# Shaping a nanobody against an anti-sigma factor antagonist

The target is an anti-sigma factor antagonist from Actinospica.

Target sequence: MTPLEVQVDRDRPQAAVVTVRGEIDLTSAPRLREALIPAVEQGTTVLELSGVDFCDSSGLRVLVEAGHTARDGATSLRLAAVSPAVMQVLELVSAVEFFAMFPDVETALKD

Starting nanobody, numbered sequentially along the chain: DVQLVESGGGLVQPGGSLRLSCAASESISDDLLDAWYRQGPGEQRELVAVIFNDGLIFYADSVKGRFTISRDNAKNMVYLLMSNLRPEDTAVYYCNRDFEGPWGQGTQVTVSS

Co-folded model of the target and the binder:
Amino acid sequence: MTPLEVQVDRDRPQAAVVTVRGEIDLTSAPRLREALIPAVEQGTTVLELSGVDFCDSSGLRVLVEAGHTARDGATSLRLAAVSPAVMQVLELVSAVEFFAMFPDVETALKD
Amino acid sequence: DVQLVESGGGLVQPGGSLRLSCAASESISDDLLDAWYRQGPGEQRELVAVIFNDGLIFYADSVKGRFTISRDNAKNMVYLLMSNLRPEDTAVYYCNRDFEGPWGQGTQVTVSS
């Protein structure tokens, strides 16, 4: 059994890059939240999602909170390489337009 | 087992207000969210508002600032307060939990002068 893997990379001074692999569900979503929310509170954050092969409403909850956190704190949350599993959930709730989406991390970092 | 019944729709003039209700037959203990959707004539069903179990709220841009979703857990009720209604808000409104079917019959809202 492979748990959700979350890595935070601060090698670049302009933004944190949070990379997520695995399944985001009720059990694993807190691990994502614990990494993502503090990053967004501190500054521009790129969330790389290509390795997410399952996402439910628990994952949606974390993404919406992170988006609100960025807007409230005048920072930025940028989604990179959003997988089909995550895109499906965002489309179900018509939330795609709530997020800034980019095809990859390098594109997300440019602006 | 869980049944959701929408009510509170009706005919109202532009600029008017309505409060929609969604009655649940059982408590909300394990569900993560409640949502309101609407479907206008010849249109696809679209999300209007979401309230998560912990109170986080999300609104579609088209209704933000005019509609308010709320919940009364003691009564197993979810509400949509609609203010400053416009003709384009005319639709059948549905409530749903955790994006799971089946859909109910909905409640018709008609905004016409």

All structures and effects on binding are computed, not measured.

## CDR3 and the other binding loops

The first variant makes the change F99→G in the binder's CDR3, where the phenylalanine rests against target L60 and V93. Predicted affinity decreases sharply, and no reliable pose emerges, probably because a hydrophobic contact is lost. The starting design remains the parent, which gives way only when a variant improves on it.

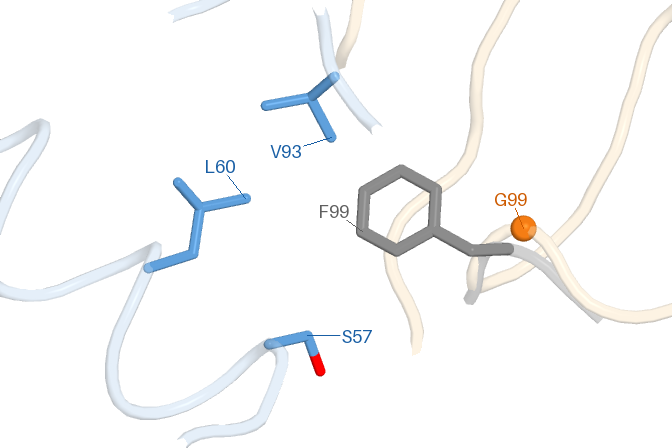
F99→G on the parent's pose near target S57, L60 and V93, with the old side chain gray, the new one orange and target residues blue. Dashes in these pictures mark polar contacts in a single prediction; the text goes by what most predictions agree on, which may be fewer bonds.

Next come L33→F and L56→Q. Binder L33 grazes target S57, while L56 lies against target R61, V64 and E65. The pair brings a large decrease in predicted affinity. With no convincing pose, the effects of added bulk and added polarity cannot be separated.

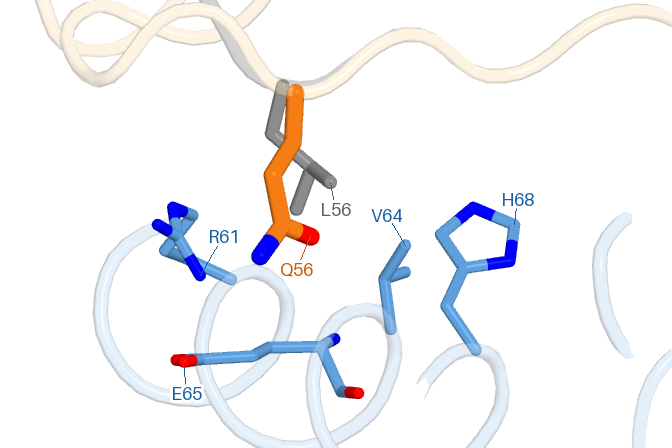
L56→Q on the parent's pose, with target R61, V64, E65 and H68.

Another variant combines L56→D, I57→T, F99→G and E100→L. Binder L56 and F99 pack as described, I57 brushes target H68, and E100 has no stable partner. Predicted affinity decreases steeply. The binder finds no dependable placement, plausibly because two hydrophobic contacts go at once.

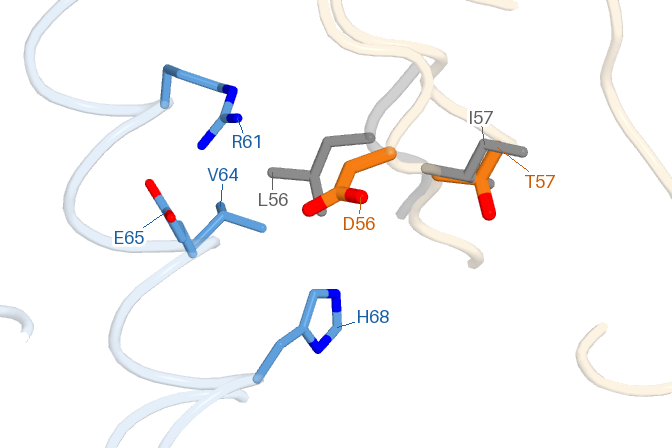
L56→D and I57→T on the parent's pose, with target R61, V64, E65 and H68.

F99→G now comes with L32→M, L33→I and V50→L. In the parent, F99 covers target L60 and V93, L32 meets target S57 and S58, L33 skims that S57, and V50 has no steady contact. Predicted affinity increases, and this variant becomes the parent.

Binder I33 packs against target S57, G99 just reaches target L92 and V93, and M32 and L50 make no lasting contact. In the framework, Y37 gains a hydrogen bond to the backbone of target V93, and L47 moves from that valine to target S94 and F98. Binder F58 loses target A95, and binder D98 its hydrogen bond to target S57. New framework contacts may compensate for the missing ring. Since glycine alone is harmful, its effect appears to depend on the accompanying changes.

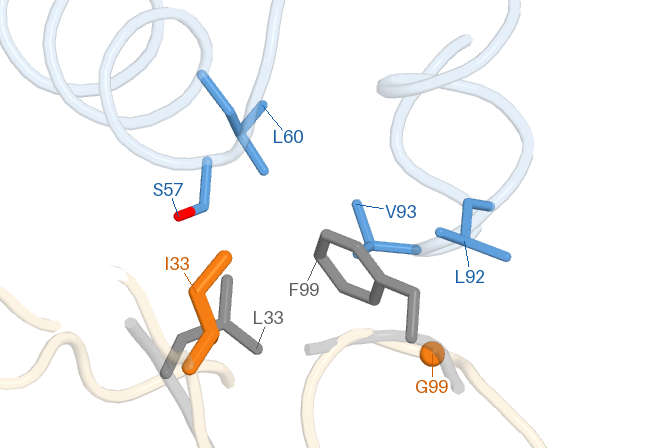
F99→G and L33→I, with the old binder laid onto the new pose beside target S57, L60, L92 and V93.

## Around target R61 and H68

D54→N alters a CDR2 aspartate that packs against target R61 and forms a salt bridge with it. Predicted affinity decreases greatly, leaving no trustworthy pose. Asparagine is similar in size but neutral, so the lost charge is the likely cause.

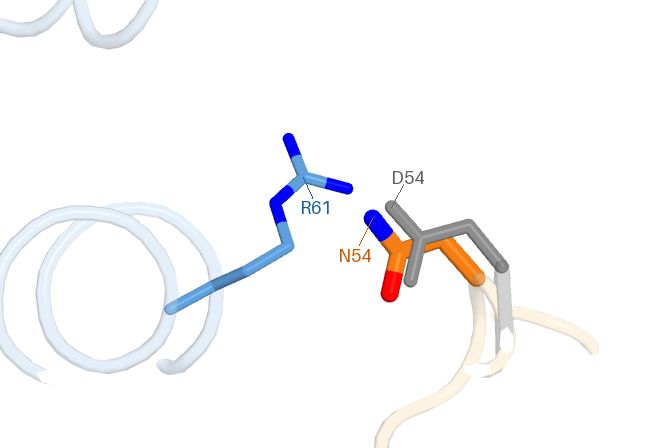
D54→N beside target R61.

D31→A and I57→V replace residues whose backbones now hydrogen-bond to target S57 and H68, respectively. The result is an increase in predicted affinity, and both changes carry forward. Binder V57 keeps its bond, A31 loses contact, and M32 settles against target S57. A salt bridge from binder D61 to target R71 also disappears, so the contacts do not readily explain the gain.

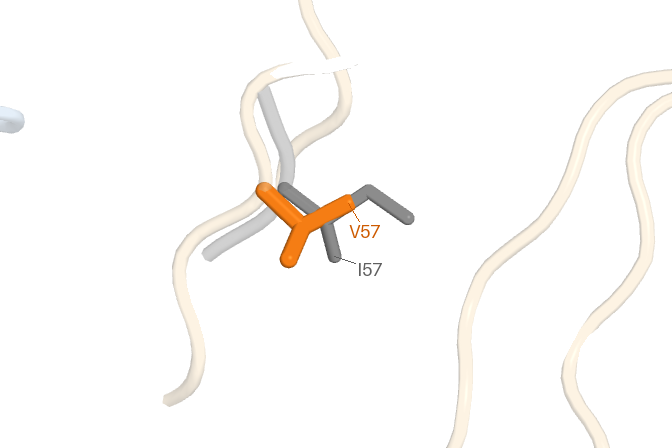
I57→V, with no target residue close enough to draw.

The next variant carries L50→D, F58→L, D98→S and G99→E. Binder F58 sits against target V64 and F98, while the other three only skim the target's L92 and V93 patch. Predicted affinity decreases markedly. No credible pose forms, perhaps because two new carboxylates face a hydrophobic surface.

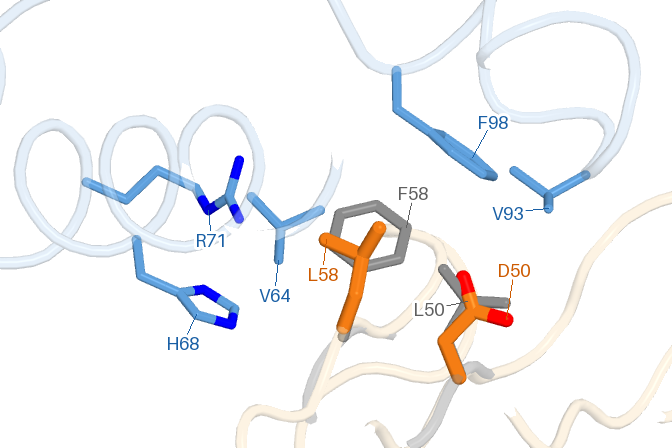
F58→L and L50→D on the parent's pose, with target V64, H68, R71, V93 and F98.

F58→N alone exchanges the ring lying on target V64 and F98 for a small amide. Predicted affinity increases, making this the new parent. N58 retains both contacts and adds hydrogen bonds to target H68 and R71, while binder L50 takes over from binder A60 against target F98. Asparagine seems to suit this border between hydrophobic and polar surface.

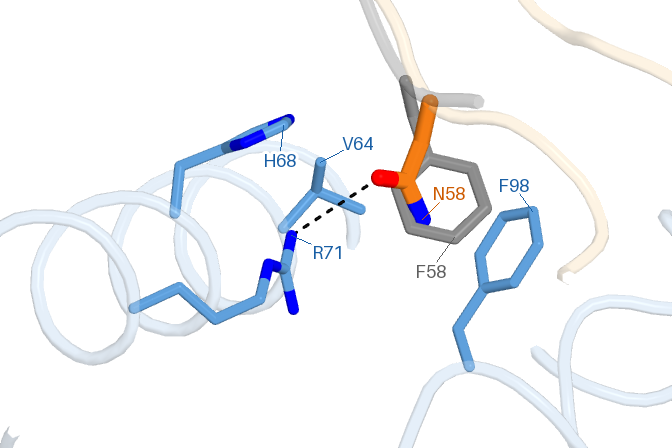
F58→N among target V64, H68, R71 and F98.

## CDR2 against target V64 and F98

M32→L, L56→S, N58→H and D98→E arrive together. Binder M32 touches target S57, L56 spans target R61, V64, E65 and H68, N58 makes the bonds just described, and D98 grazes target L92 and V93. A large decrease in predicted affinity follows. There is no reliable pose to interpret, though serine probably covers less of the helix than leucine.

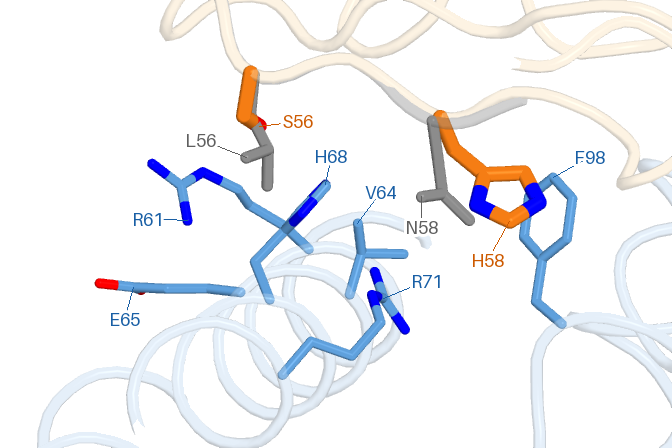
N58→H and L56→S on the parent's pose, with target R61, V64, E65, H68, R71 and F98.

Another set is M32→L, L50→V, L56→G and G101→E. The first three residues contact target S57, F98 and the helix around V64, respectively, while binder G101 has no steady partner. Predicted affinity decreases sharply. The placement becomes uncertain, possibly because trimming two leucines leaves gaps.

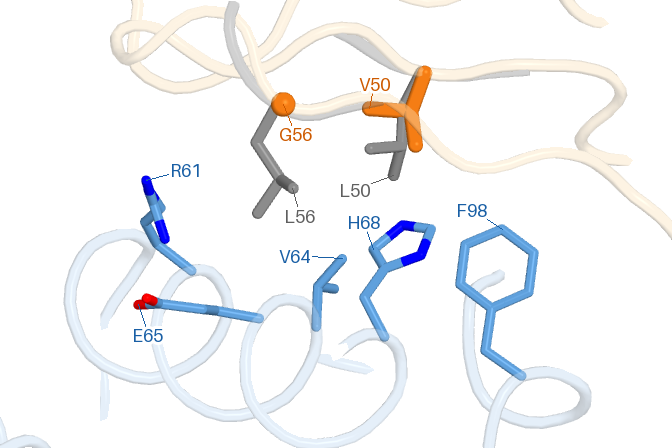
L56→G and L50→V on the parent's pose, with target R61, V64, E65, H68 and F98.

L50→F and L56→R enlarge those same leucines, which lie on target F98 and the V64 helix. Predicted affinity decreases by a wide margin, with no convincing pose. The ring may crowd its site, or the arginine may be repelled by target R61.

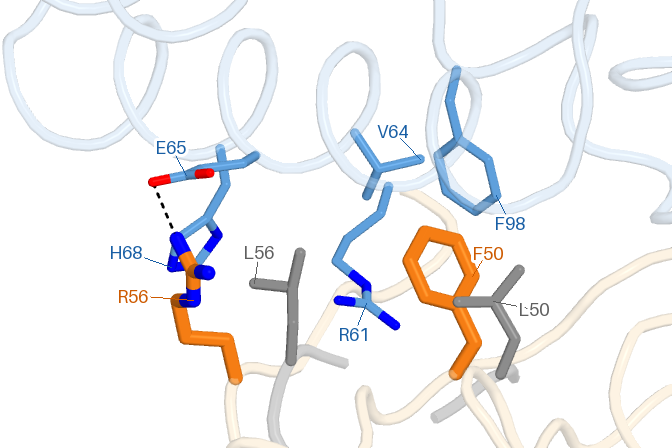
L56→R and L50→F near target R61, V64, E65, H68 and F98.

The following variant joins M32→L, L56→D, N58→R and G99→F. The old residues respectively touch target S57, cover the V64 helix, bond to target H68 and R71, and brush target L92 and V93. Predicted affinity decreases heavily.

The pose shifts: binder L32 meets target R61 and E65, and binder F99 meets target L60, V64 and V93. Binder D56 lands near target D72, and binder R58 near target R71. These like-charge pairs probably contribute to the loss, as may the departure of binder L47 from target S94 and A95.

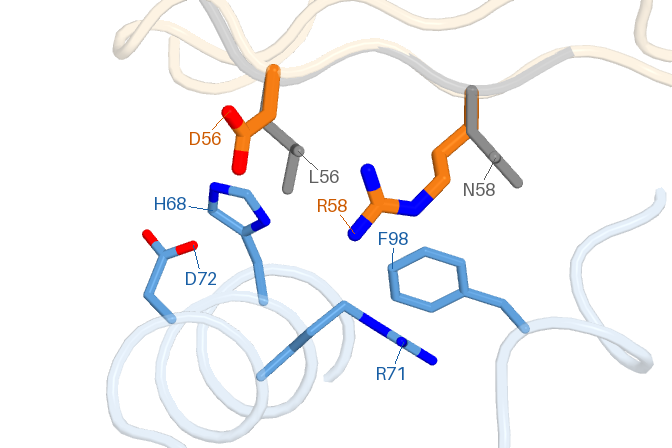
N58→R and L56→D, with the old binder laid onto the new pose beside target H68, R71, D72 and F98.

N58→I and G99→F replace the amide bonded to target H68 and R71 and the glycine near target L92 and V93. Here predicted affinity decreases. F99 packs against that hydrophobic pair and I58 against target V64 and F98, but both hydrogen bonds vanish, and binder L50 slips from target F98 to V93. The added packing apparently cannot repay these losses.

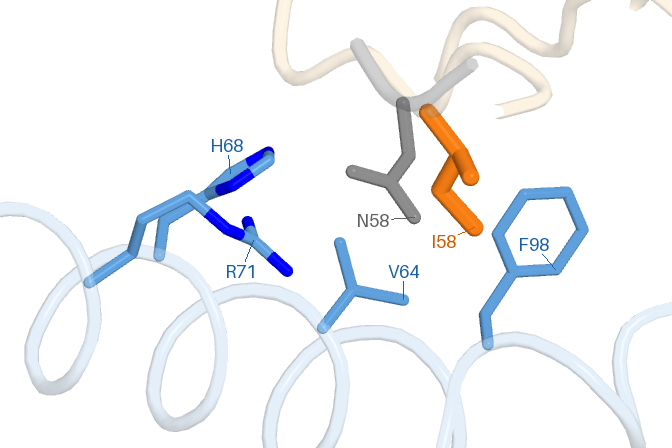
N58→I beside target V64, H68, R71 and F98.

D54→A and V57→T alter the salt-bridge partner of target R61 and the residue whose backbone bonds to target H68. The decrease in predicted affinity is large, and no dependable pose remains. Losing the charge is the likelier cause, given the result of D54→N.

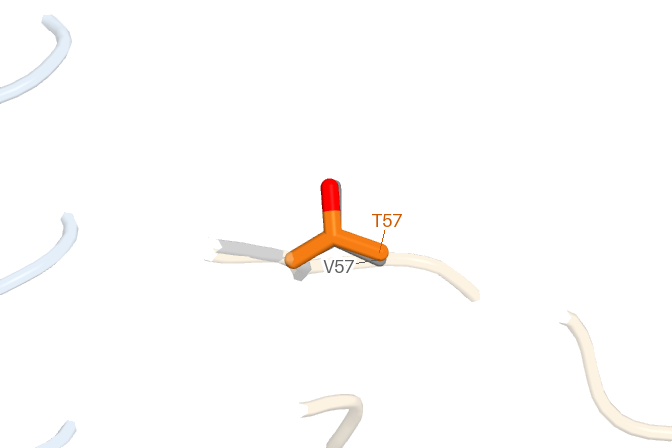
V57→T on the parent's pose, with no target residue close enough to draw.

## CDR1 and the edges of CDR2

D34→M changes a CDR1 residue with no steady target contact. Predicted affinity increases, and the variant becomes the parent. Methionine makes no stable contact either, so the contacts leave the gain unexplained. An effect on the loop's shape is one possibility.

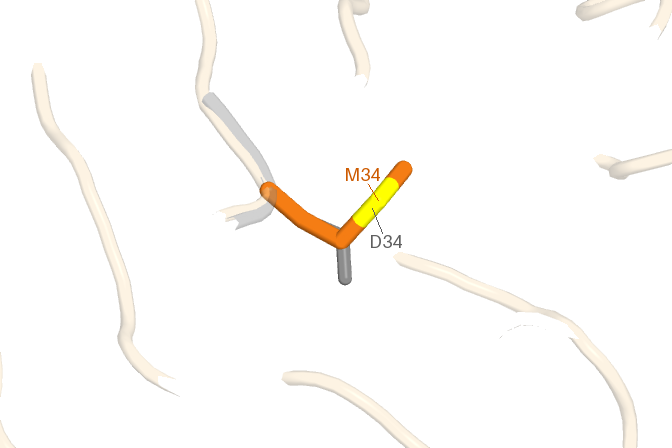
D34→M, with no target residue close enough to draw.

Next are I33→H, V57→S, N58→W and E100→F. Binder I33 lightly touches target S57, L60 and V93, V57 and N58 bond to target H68, and E100 lacks a partner. Predicted affinity decreases steeply. Although H33 bonds to target S57 and F100 reaches target L92, W58 loses the hydrogen bond to target H68. Binder M32 also leaves target R61, and binder L47 leaves target S94 and A95, suggesting that the larger side chains disturb the fit.

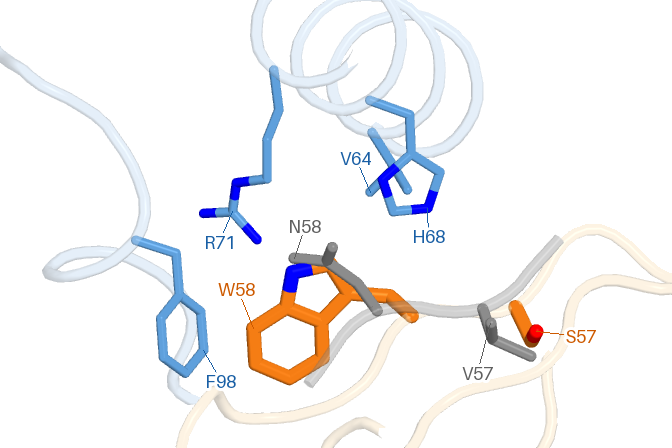
N58→W and V57→S with target V64, H68, R71 and F98.

L50→Y replaces the leucine resting on target F98. This brings a large decrease in predicted affinity. Tyrosine reaches both target V64 and F98, but binder Y37 loses its packing and hydrogen bond at target V93, and binder M32 loses target R61. The bigger ring may prop the surfaces apart.

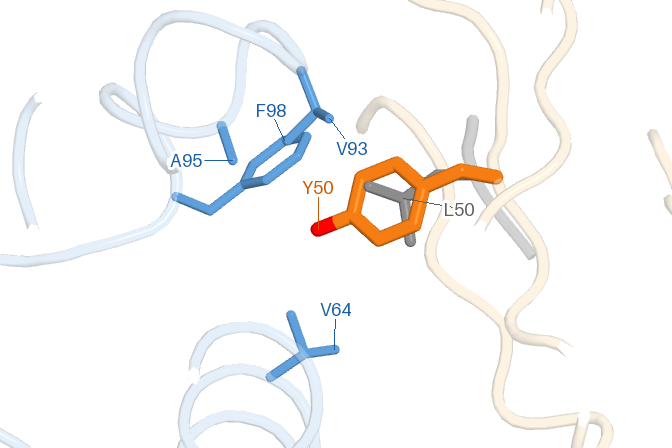
L50→Y among target V64, V93, A95 and F98.

## The whole interface

The best design is the D34→M variant, with predicted affinity far above that of the start. It carries D31→A, L32→M, L33→I, D34→M, V50→L, I57→V, F58→N and F99→G.

Final sequence: DVQLVESGGGLVQPGGSLRLSCAASESISDAMIMAWYRQGPGEQRELVALIFNDGLVNYADSVKGRFTISRDNAKNMVYLLMSNLRPEDTAVYYCNRDGEGPWGQGTQVTVSS

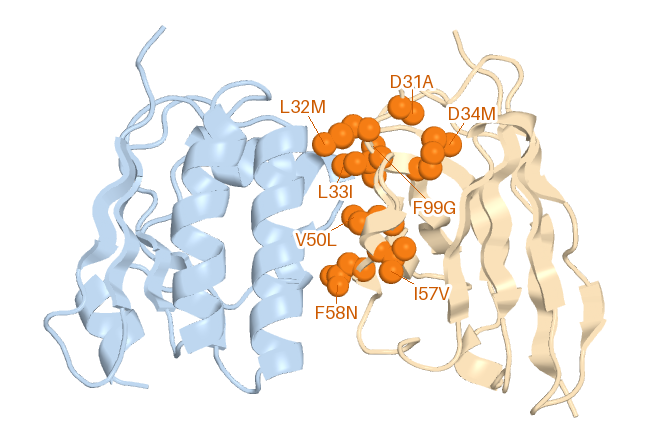
The final complex, with the target pale blue, the binder pale orange and side chains that differ from the start as orange spheres.

The predictions favor a binder whose CDR2 follows the target helix from L60 to H68. That means a negative charge at binder position 54 for target R61, leucine at 56 across target R61, V64 and E65, and asparagine at 58 to pack while hydrogen-bonding to target H68. The backbone of binder V57 also bonds to that histidine, and leucine at 50 suits target F98. Binder F52 covers target L60, R61 and V64, while framework Y37 and L47 hold the target's V93 to F98 patch, though none of these three is varied.

The predictions disfavor neutralizing binder position 54 or placing tyrosine at 50. Replacing L56, putting bulky residues at 58 and bringing like charges together also fare poorly, although only in combined changes. Glycine at 99 is favored only alongside other changes, so that position is best judged in the context of the whole interface.